Engineer: The target is a glycosyltransferase from an unclassified Candidatus Omnitrophota bacterium, and its site spans helices, strands and loops. The binder is a 114-residue nanobody, with both chains numbered sequentially.

Target: MEATDNVLMIFLKYPEAGKVKTRLASSIGEKLAAFYYKGFVETVIKNTRSFNYTRQIIFTPRQKGKEISEWLGTNEKYFAQEGLCLGARQANAFKEAFKAGARKVVVIGTDNPLIDNDMINQAMQFLENNDLVIGPSVDGGYYLLGMKEFNEKIFEKIDWSTDKVFEQVLRNASDIGMSVGVLKESFDVDTLDDLTLLKEKYGYVI

Starting binder: QVQLVESGGGLVQAGGSLRLSCAASGSILEDYRVGWYRQAPGKQRELVAAISTRDKATYADSVKGRFTLSRDNAKNTVYLQMNSLKPEDTAVYYCNVYAGRMYWGQGTQVTVSS

Backbone model:
């Protein structure tokens, strides 16, 4: 059993009104949008507790570390995101986790409150027989990415924050000969329509 | 296991149209992203288009405005409508599903004569 060598990295933002979920905020206001995002983070944290992996909270902005640890508790490991873009921030986090001795590392965001322990375990299982695991988002990105060996080339030449991200990661994996496990597609909650779908189809309650 | 069958390929003159179909066993297309790739002789397989479970499609720059990807979940089938075809579109076209791993069909030949 290598559960202590498996790492889940959870990327999150401090839930400040006006600085999170801005598309949702345009429909329901900044305070309520931040309230929902805070709930999404709490839901993901609650639903990804497991003996099969350890967790790292990879947060932004750097100056909110105290507030975040007061919010989410002192029993989590906290690291500030470092890098000029999302790709660099994730690459740096993977690199540091492997340097610290992780065998399998999976990253998720907190814009998808449907992510749970079963999805993380499935991702860790896919890494038994694949070099990379990826969970595609409807918007053309990914909600989950995992590796069992760090390779920075996965993150190169990607148009971050566009609908091309998922396919560009797959292209990079193919170019360097990595096998890929692919999870079921899911979605980030960015708009009122997304929130409505989350509540009506999936029964989400804060 | 997933089984994929492509159809609709053939010979067509430049400027013409074809509609490719990809039928899948079971109801797997509801839960997974579906892609179309093509491979010309001597070239690497390249992405043509992909469609999400919520019918959001993305396209390679070389086919934008000419190709349209759609799905019919009731028939468990994905369609690639190819208009304004060019000789450069000549290739074997493959559909795939990203379900655990990448599953591929057998391919269907599209030949565009000048």
């Amino acid at each position: 059993m290598e559960a202590t060598d498996n790492v889940l990295m959870i990327f999150l933002k401090y839930p400040e009104a006006g600085k999170v979920k801005t598309r949702l905020a345009s429909s329901i206001g900044e305070k309520l949008a931040a309230f929902y995002y805070k709930g999404f983070v709490e839901t993901v944290i609650k639903n990804t507790r497991s003996f099969n992996y350890t967790r790292q909270i990879i947060f932004t902005p750097r100056q909110k570390g105290k507030e975040i640890s007061e919010w989410l508790g002192t029993n989590e490991k906290y690291f500030a995101q470092e890098g000029l873009c999302l790709g660099a921030r994730q690459a740096n986090a993977f690199k540091e986790a492997f340097k610290a001795g992780a065998r399998k590392v999976v990253v998720i965001g907190t814009d998808n409150p449907l992510i749970d322990n079963d999805m993380i375990n499935q991702a860790m299982q896919f890494l038994e027989n694949n070099d990379l695991v990826i969970g595609p988002s409807v918007d053309g990105g990914y909600y989950l990415l995992g590796m069992k060996e760090f390779n920075e080339k996965i993150f190169e030449k990607i148009d971050w924050s566009t609908d091309k991200v998922f396919e560009q990661v797959l292209r990079n994996a193919s170019d360097i000969g990595m096998s890929v496990g692919v999870l079921k597609e899911s979605f980030d909650v960015d708009t009122l329509d997304d929130l409505t779908l989350l509540k009506e189809k999936y029964g989400y309650v804060i | 296991q997933v089984q994929l069958v492509e159809s609709g390929g053939g010979l067509v003159q430049a400027g013409g149209s074809l509609r490719l179909s990809c039928a899948a066993s079971g109801s797997i297309l509801e839960d997974y992203r579906v892609g179309w790739y093509r491979q010309a002789p001597g070239k690497q397989r390249e992405l043509v288009a992909a469609i999400s479970t919520r019918d959001k499609a993305t396209y390679a720059d070389s086919v934008k405005g000419r190709f349209t990807l759609s799905r019919d979940n009731a028939k468990n089938t994905v369609y690639l409508q190819m208009n304004s075809l060019k000789p450069e579109d000549t290739a074997v076209y493959y559909c795939n599903v990203y379900a655990g791993r990448m599953y591929w069909g057998q391919g269907t030949q599209v030949t565009v004569s000048s």

How do they meet?

Analyst: Every structure and outcome here is a prediction, with no measurement behind it. The binder's Arg33, in CDR1, forms salt bridges with target Glu167 and Glu185. Binder Tyr37 and Tyr98 hydrogen-bond to the first glutamate, and Thr53 to the second. In CDR3, Gly100 makes a backbone hydrogen bond with target Val182.

Engineer: Judge the binder's Asp55Gly+Thr58Met variant: does binding drop?

Analyst: No, predicted binding climbs sharply, making this the best design so far. In CDR2, Thr58 rests against target Asp163, while the longer methionine also reaches Lys164, whose hydrocarbon stem may suit it. Position 55 has no lasting contact either way, but glycine could ease the loop's turn, so neither swap gets sole credit.

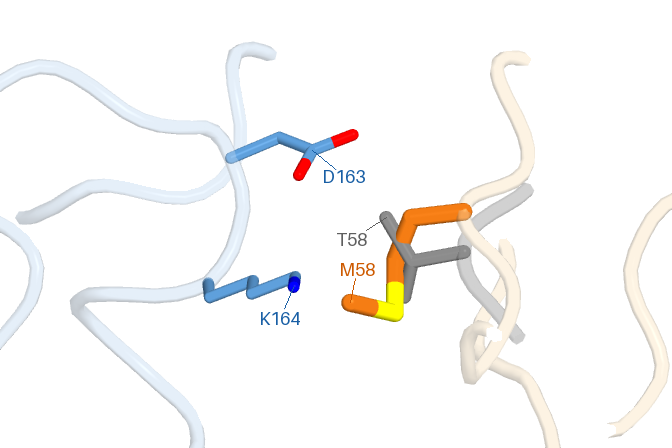
Thr58Met is shown with the old side chain in gray, the new one in orange, and target Asp163 and Lys164 in blue. Here and below, any dashes link polar atoms that lie close in one sampled model; the text follows the consensus of the predictions, so the two can differ.

Engineer: Classify Tyr98Val+Gly100Ala as affinity-enhancing, affinity-reducing or neutral.

Analyst: Strongly affinity-reducing in the prediction, so it is dropped. Tyr98 lies against target Phe166, Leu170 and Val182 and hydrogen-bonds to Glu167, whereas valine reaches only Val182. Ala100 keeps the backbone bond, so the missing ring and hydroxyl are the likelier cause.

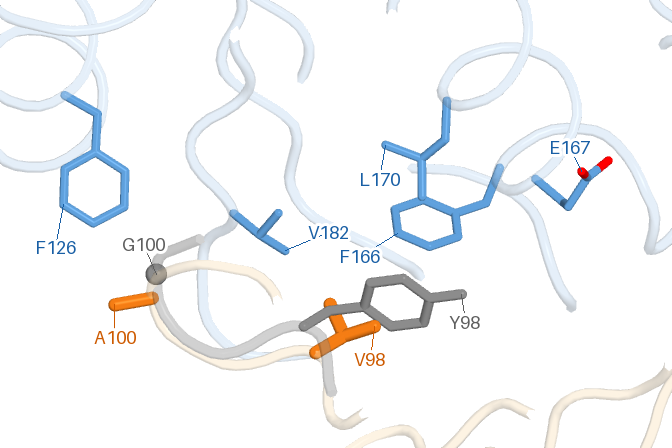
Tyr98Val+Gly100Ala is shown with target Phe126, Phe166, Glu167, Leu170 and Val182.

Engineer: How does Leu29Ile+Ala99Tyr affect recognition of the target?

Analyst: Predicted recognition improves, and both swaps carry forward. In CDR3, Ala99 only grazes target Val182, while tyrosine lies along Leu183 and Lys184 and hydrogen-bonds to Gln122. Binder Tyr98 also trades contact with target Val182 for packing against Glu167. Position 29 makes no stable contact before or after, so the new ring probably matters more, though the pair is not separated.

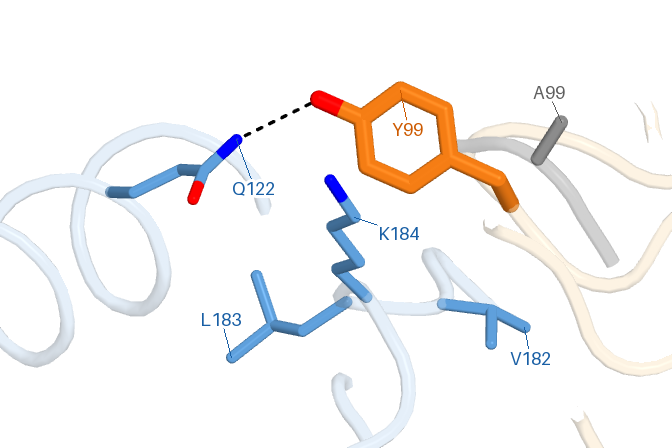
Ala99Tyr is shown with target Gln122, Val182, Leu183 and Lys184.

Engineer: Would you expect Gly100Pro to destabilise the complex?

Analyst: No, the complex is predicted to be more stable, and this becomes the best design so far. Proline keeps the backbone bond to target Val182 and adds contact with Phe126. Its ring may also stiffen CDR3 in a useful shape. Elsewhere, binder Arg54 picks up target Leu197, and binder Lys56 picks up target Val138.

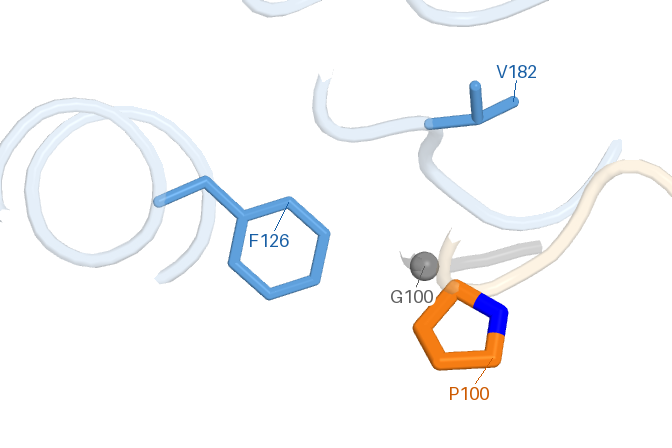
Gly100Pro is shown with target Phe126 and Val182.

Engineer: Is the binder worse after Ala50Lys than the best design so far?

Analyst: Yes, it is predicted to bind far worse, so alanine stays. Ala50, in CDR2, just brushes target Glu167. Lysine might seem a natural partner for that acid, but the variant has no reliable modelled placement, so contacts cannot explain the loss. Crowding by the long side chain is one possibility.

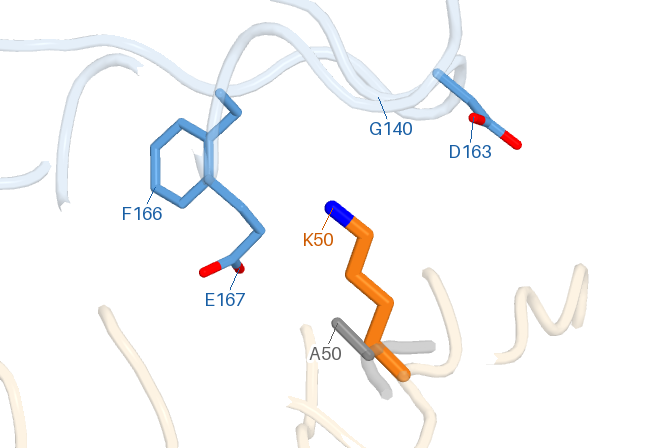
Ala50Lys is shown with target Gly140, Asp163, Phe166 and Glu167.

Engineer: Could Tyr59Phe+Arg101Ile cost the binder some of its grip?

Analyst: Yes, the modelled grip loosens, and the pair is set aside. Tyr59 skims target Lys164 and Arg101 skims target Val180, while neither replacement holds a contact. Binder Pro100 also loses target Phe126 and its bond to Val182, suggesting that the neighbouring swap at 101 unsettles CDR3.

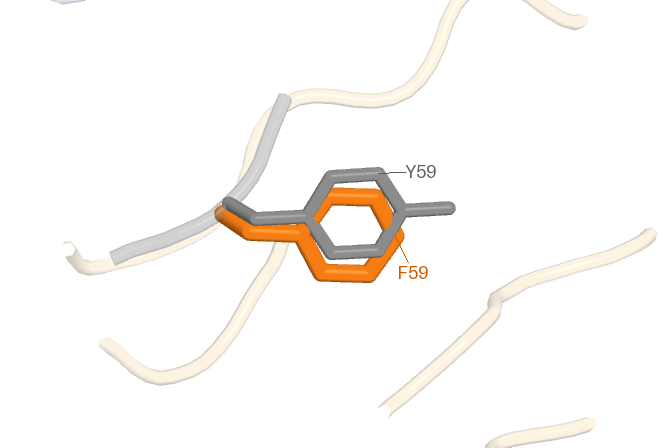
Tyr59Phe is shown with no target residue near enough to draw.

Engineer: Judge Tyr59Asp+Tyr98Lys: does binding drop?

Analyst: Yes, predicted binding drops steeply, and neither swap is kept. Lys98 still reaches target Leu170 and Val182 but gives up Phe166 and Glu167, so a positive charge seems a poor substitute for tyrosine. Asp59 has no settled contact. Binder Arg33 gains target Pro136, but binder Met58 loses Asp163 and Pro100 loses both its target partners.

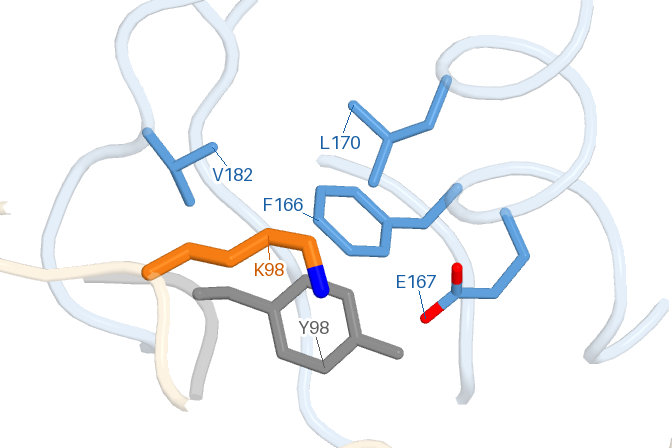
Tyr98Lys is shown with target Phe166, Glu167, Leu170 and Val182.

Engineer: Is Met58Thr+Tyr99Ser affinity-enhancing, affinity-reducing or neutral?

Analyst: It is predicted to reduce affinity greatly, so it is discarded. Met58 by now spans target Asp163, Lys164 and Glu167, while threonine reaches only Asp163. Ser99 gives up target Leu183 and Lys184, and binder Pro100 loses its backbone bond. Both swaps shorten a packing side chain, so either could contribute.

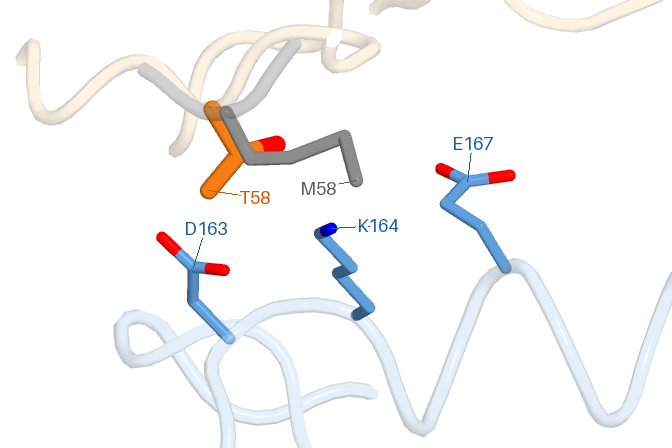
Met58Thr is shown with target Asp163, Lys164 and Glu167.

Engineer: What does Thr53Ser+Tyr99Trp do to recognition?

Analyst: Predicted recognition suffers badly, and the best design so far stands. Ser53 keeps both hydrogen bonds to target Glu185 but, lacking threonine's methyl, stops packing against it. Trp99 retains target Leu183 and Lys184 and adds a hydrogen bond to the Val182 backbone. These contacts hardly explain so large a loss, though the missing methyl or bulkier ring may impair the fit.

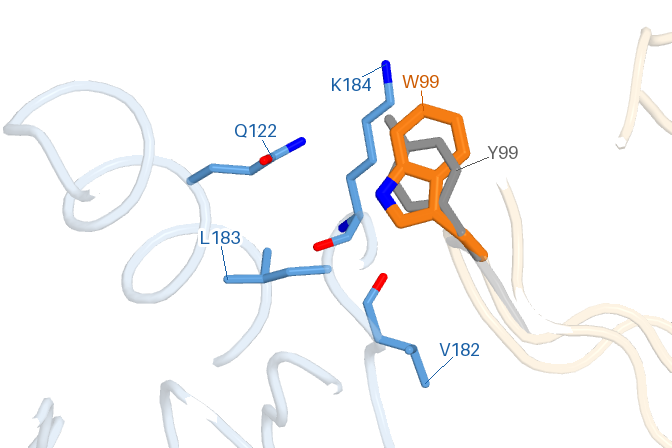
Tyr99Trp is shown with target Gln122, Val182, Leu183 and Lys184.

Engineer: Would you expect Thr53Leu+Pro100Thr to destabilise the complex?

Analyst: Yes, severe destabilisation is predicted, so neither swap stays. Leu53 keeps the packing and backbone bond with target Glu185 but has no hydroxyl for the second bond. Thr100 preserves proline's contacts without its rigidity. Binder Met58 and Tyr98 also stop packing against target Glu167, and binder Tyr99 leaves target Leu183, which suggests a wider shift.

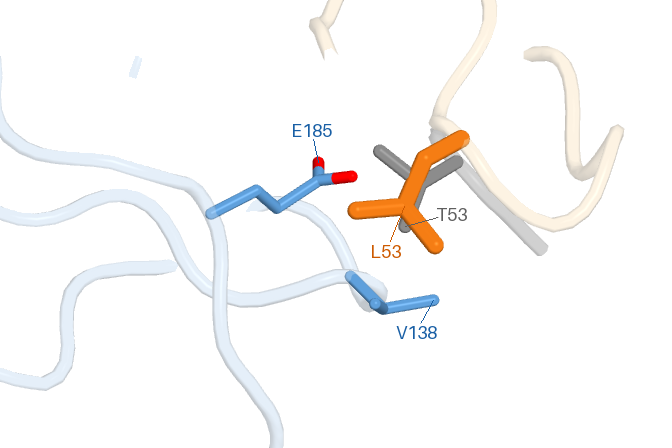
Thr53Leu is shown with target Val138 and Glu185.

Engineer: Is the binder worse after Tyr99Ser alone?

Analyst: Yes, it is computed to bind far worse, so tyrosine remains. Serine leaves target Leu183 and Lys184 and merely brushes Val182, while binder Pro100 loses its backbone bond. This isolates position 99, where the ring appears both to cover the target and to hold the adjacent backbone in place.

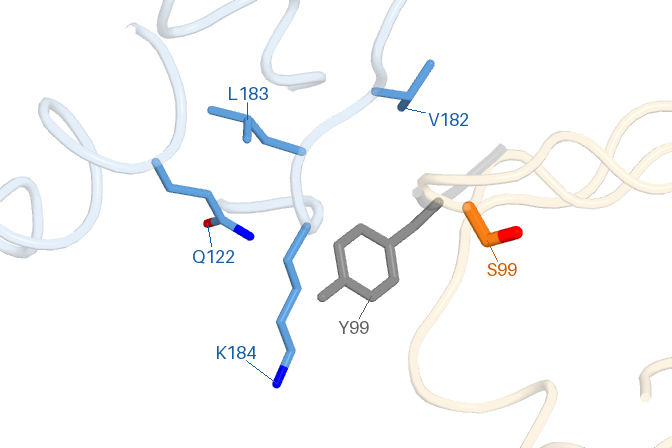
Tyr99Ser is shown with target Gln122, Val182, Leu183 and Lys184.

Engineer: Could Arg33Gly+Tyr99Asn cost some grip?

Analyst: Yes, the predicted grip loosens greatly, and the variant is dropped. It has no dependable bound arrangement, so its new contacts are unknown. Glycine removes the side chain that bridges target Glu167 and Glu185 and leans on Phe166, while asparagine removes the ring at 99. Either loss could plausibly do harm.

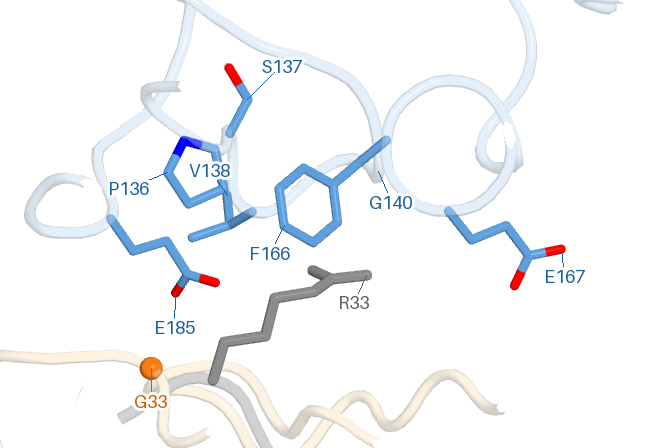
Arg33Gly is shown with nearby target residues including Phe166, Glu167 and Glu185.

Engineer: Judge Tyr98His+Tyr99Phe: does binding drop?

Analyst: Yes, computed binding drops a long way, so both tyrosines stay. His98 holds target Leu170 and Val182 but loses Phe166 and Glu167. Phe99 slips off target Leu183 and Lys184, and a salt bridge between binder Asp61 and target Lys164 disappears. Simply having rings at both positions seems insufficient, though each swap's share is unclear.

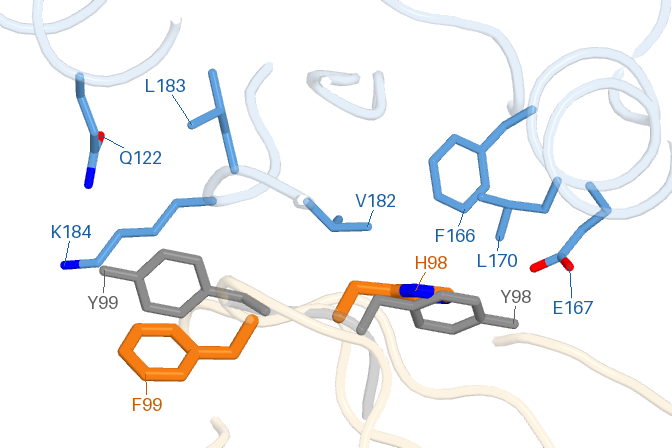
Tyr98His+Tyr99Phe is shown with target residues including Phe166, Glu167, Leu183 and Lys184.

Engineer: Classify the effect of Ser52Thr+Arg54Tyr on affinity.

Analyst: Predicted affinity is much reduced, and the pair is not kept. Both CDR2 positions retain target Val138, and Thr52 adds Glu185. Tyr54 keeps target Leu197, adds Phe187 and hydrogen-bonds to Tyr202. However, binder Met58 loses target Lys164 and Glu167, and binder Lys56 loses Val138. The added bulk may displace the rest of CDR2, but the contacts alone do not settle it.

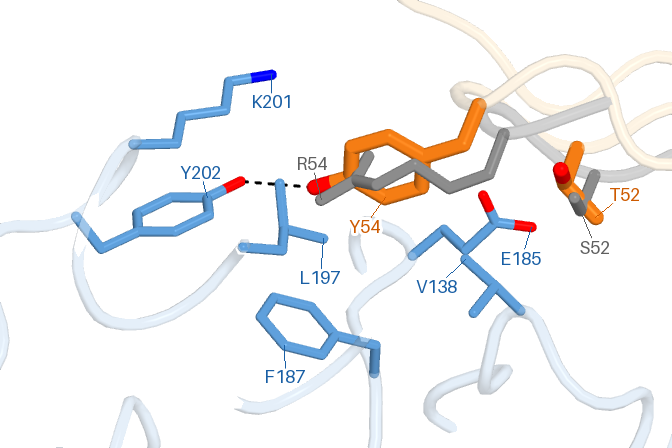
Ser52Thr+Arg54Tyr is shown with target Val138, Glu185, Phe187, Leu197, Lys201 and Tyr202.

Engineer: How does Tyr59Phe alone affect recognition?

Analyst: Predicted recognition looks essentially the same, and the best design so far stands. The faint touch on target Lys164 goes, and binder Met102 gains target Leu170. The hydroxyl at 59 seems dispensable, which points to Arg101Ile as the likely cause of the loss when the two are paired.

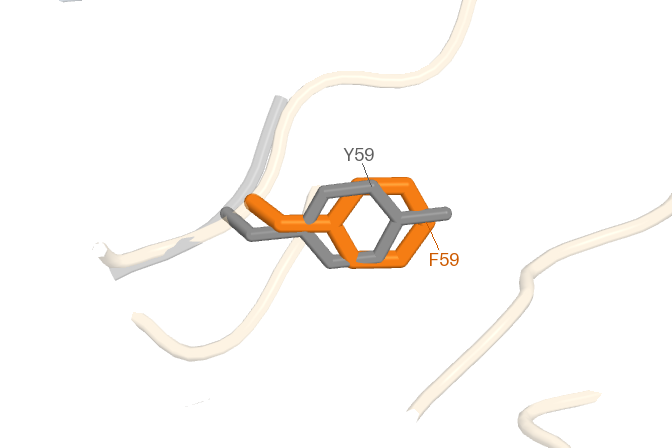
Tyr59Phe is shown without target residues, as none lies close enough.

Engineer: Which design is best overall?

Analyst: The one carrying Leu29Ile+Asp55Gly+Thr58Met+Ala99Tyr+Gly100Pro. It is predicted to bind far better than the start, with a confidently modelled interface.

Final binder: QVQLVESGGGLVQAGGSLRLSCAASGSIIEDYRVGWYRQAPGKQRELVAAISTRGKAMYADSVKGRFTLSRDNAKNTVYLQMNSLKPEDTAVYYCNVYYPRMYWGQGTQVTVSS

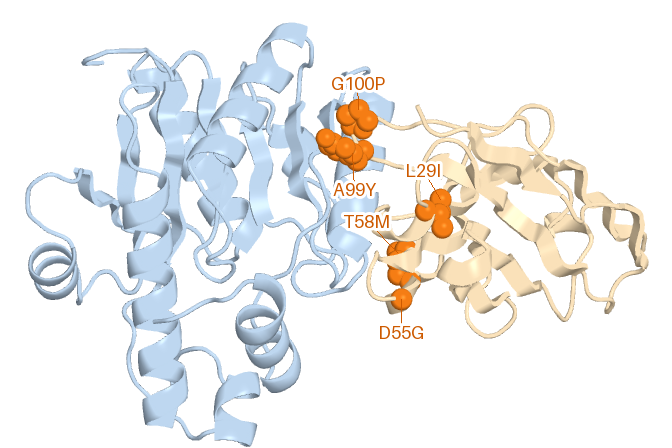
The final complex is shown with the target in pale blue, the binder in pale orange and the changed side chains as orange spheres.

Engineer: What does this target want from a binder?

Analyst: The predictions favor charged and hydroxyl-bearing partners for target Glu167 and Glu185: the binder's Arg33 bridging both, Tyr37 and Tyr98 bonding to the first, and Thr53 to the second. Around these they favor close packing. That means tyrosine at 98 against target Phe166 and Leu170, tyrosine at 99 over Leu183 and Lys184, and a rigid proline at 100 beside Phe126, its backbone bonded to Val182. A long, nonpolar methionine at 58 appears to suit the target's Asp163 and Lys164.

They disfavor lysine at binder position 50 and serine at 99. Paired swaps also caution against replacing the binder's Arg33, Thr53, Tyr98 or Arg101, or putting bulkier groups at 52 and 54 together. Added contacts are no guarantee of better predicted binding when established ones are lost.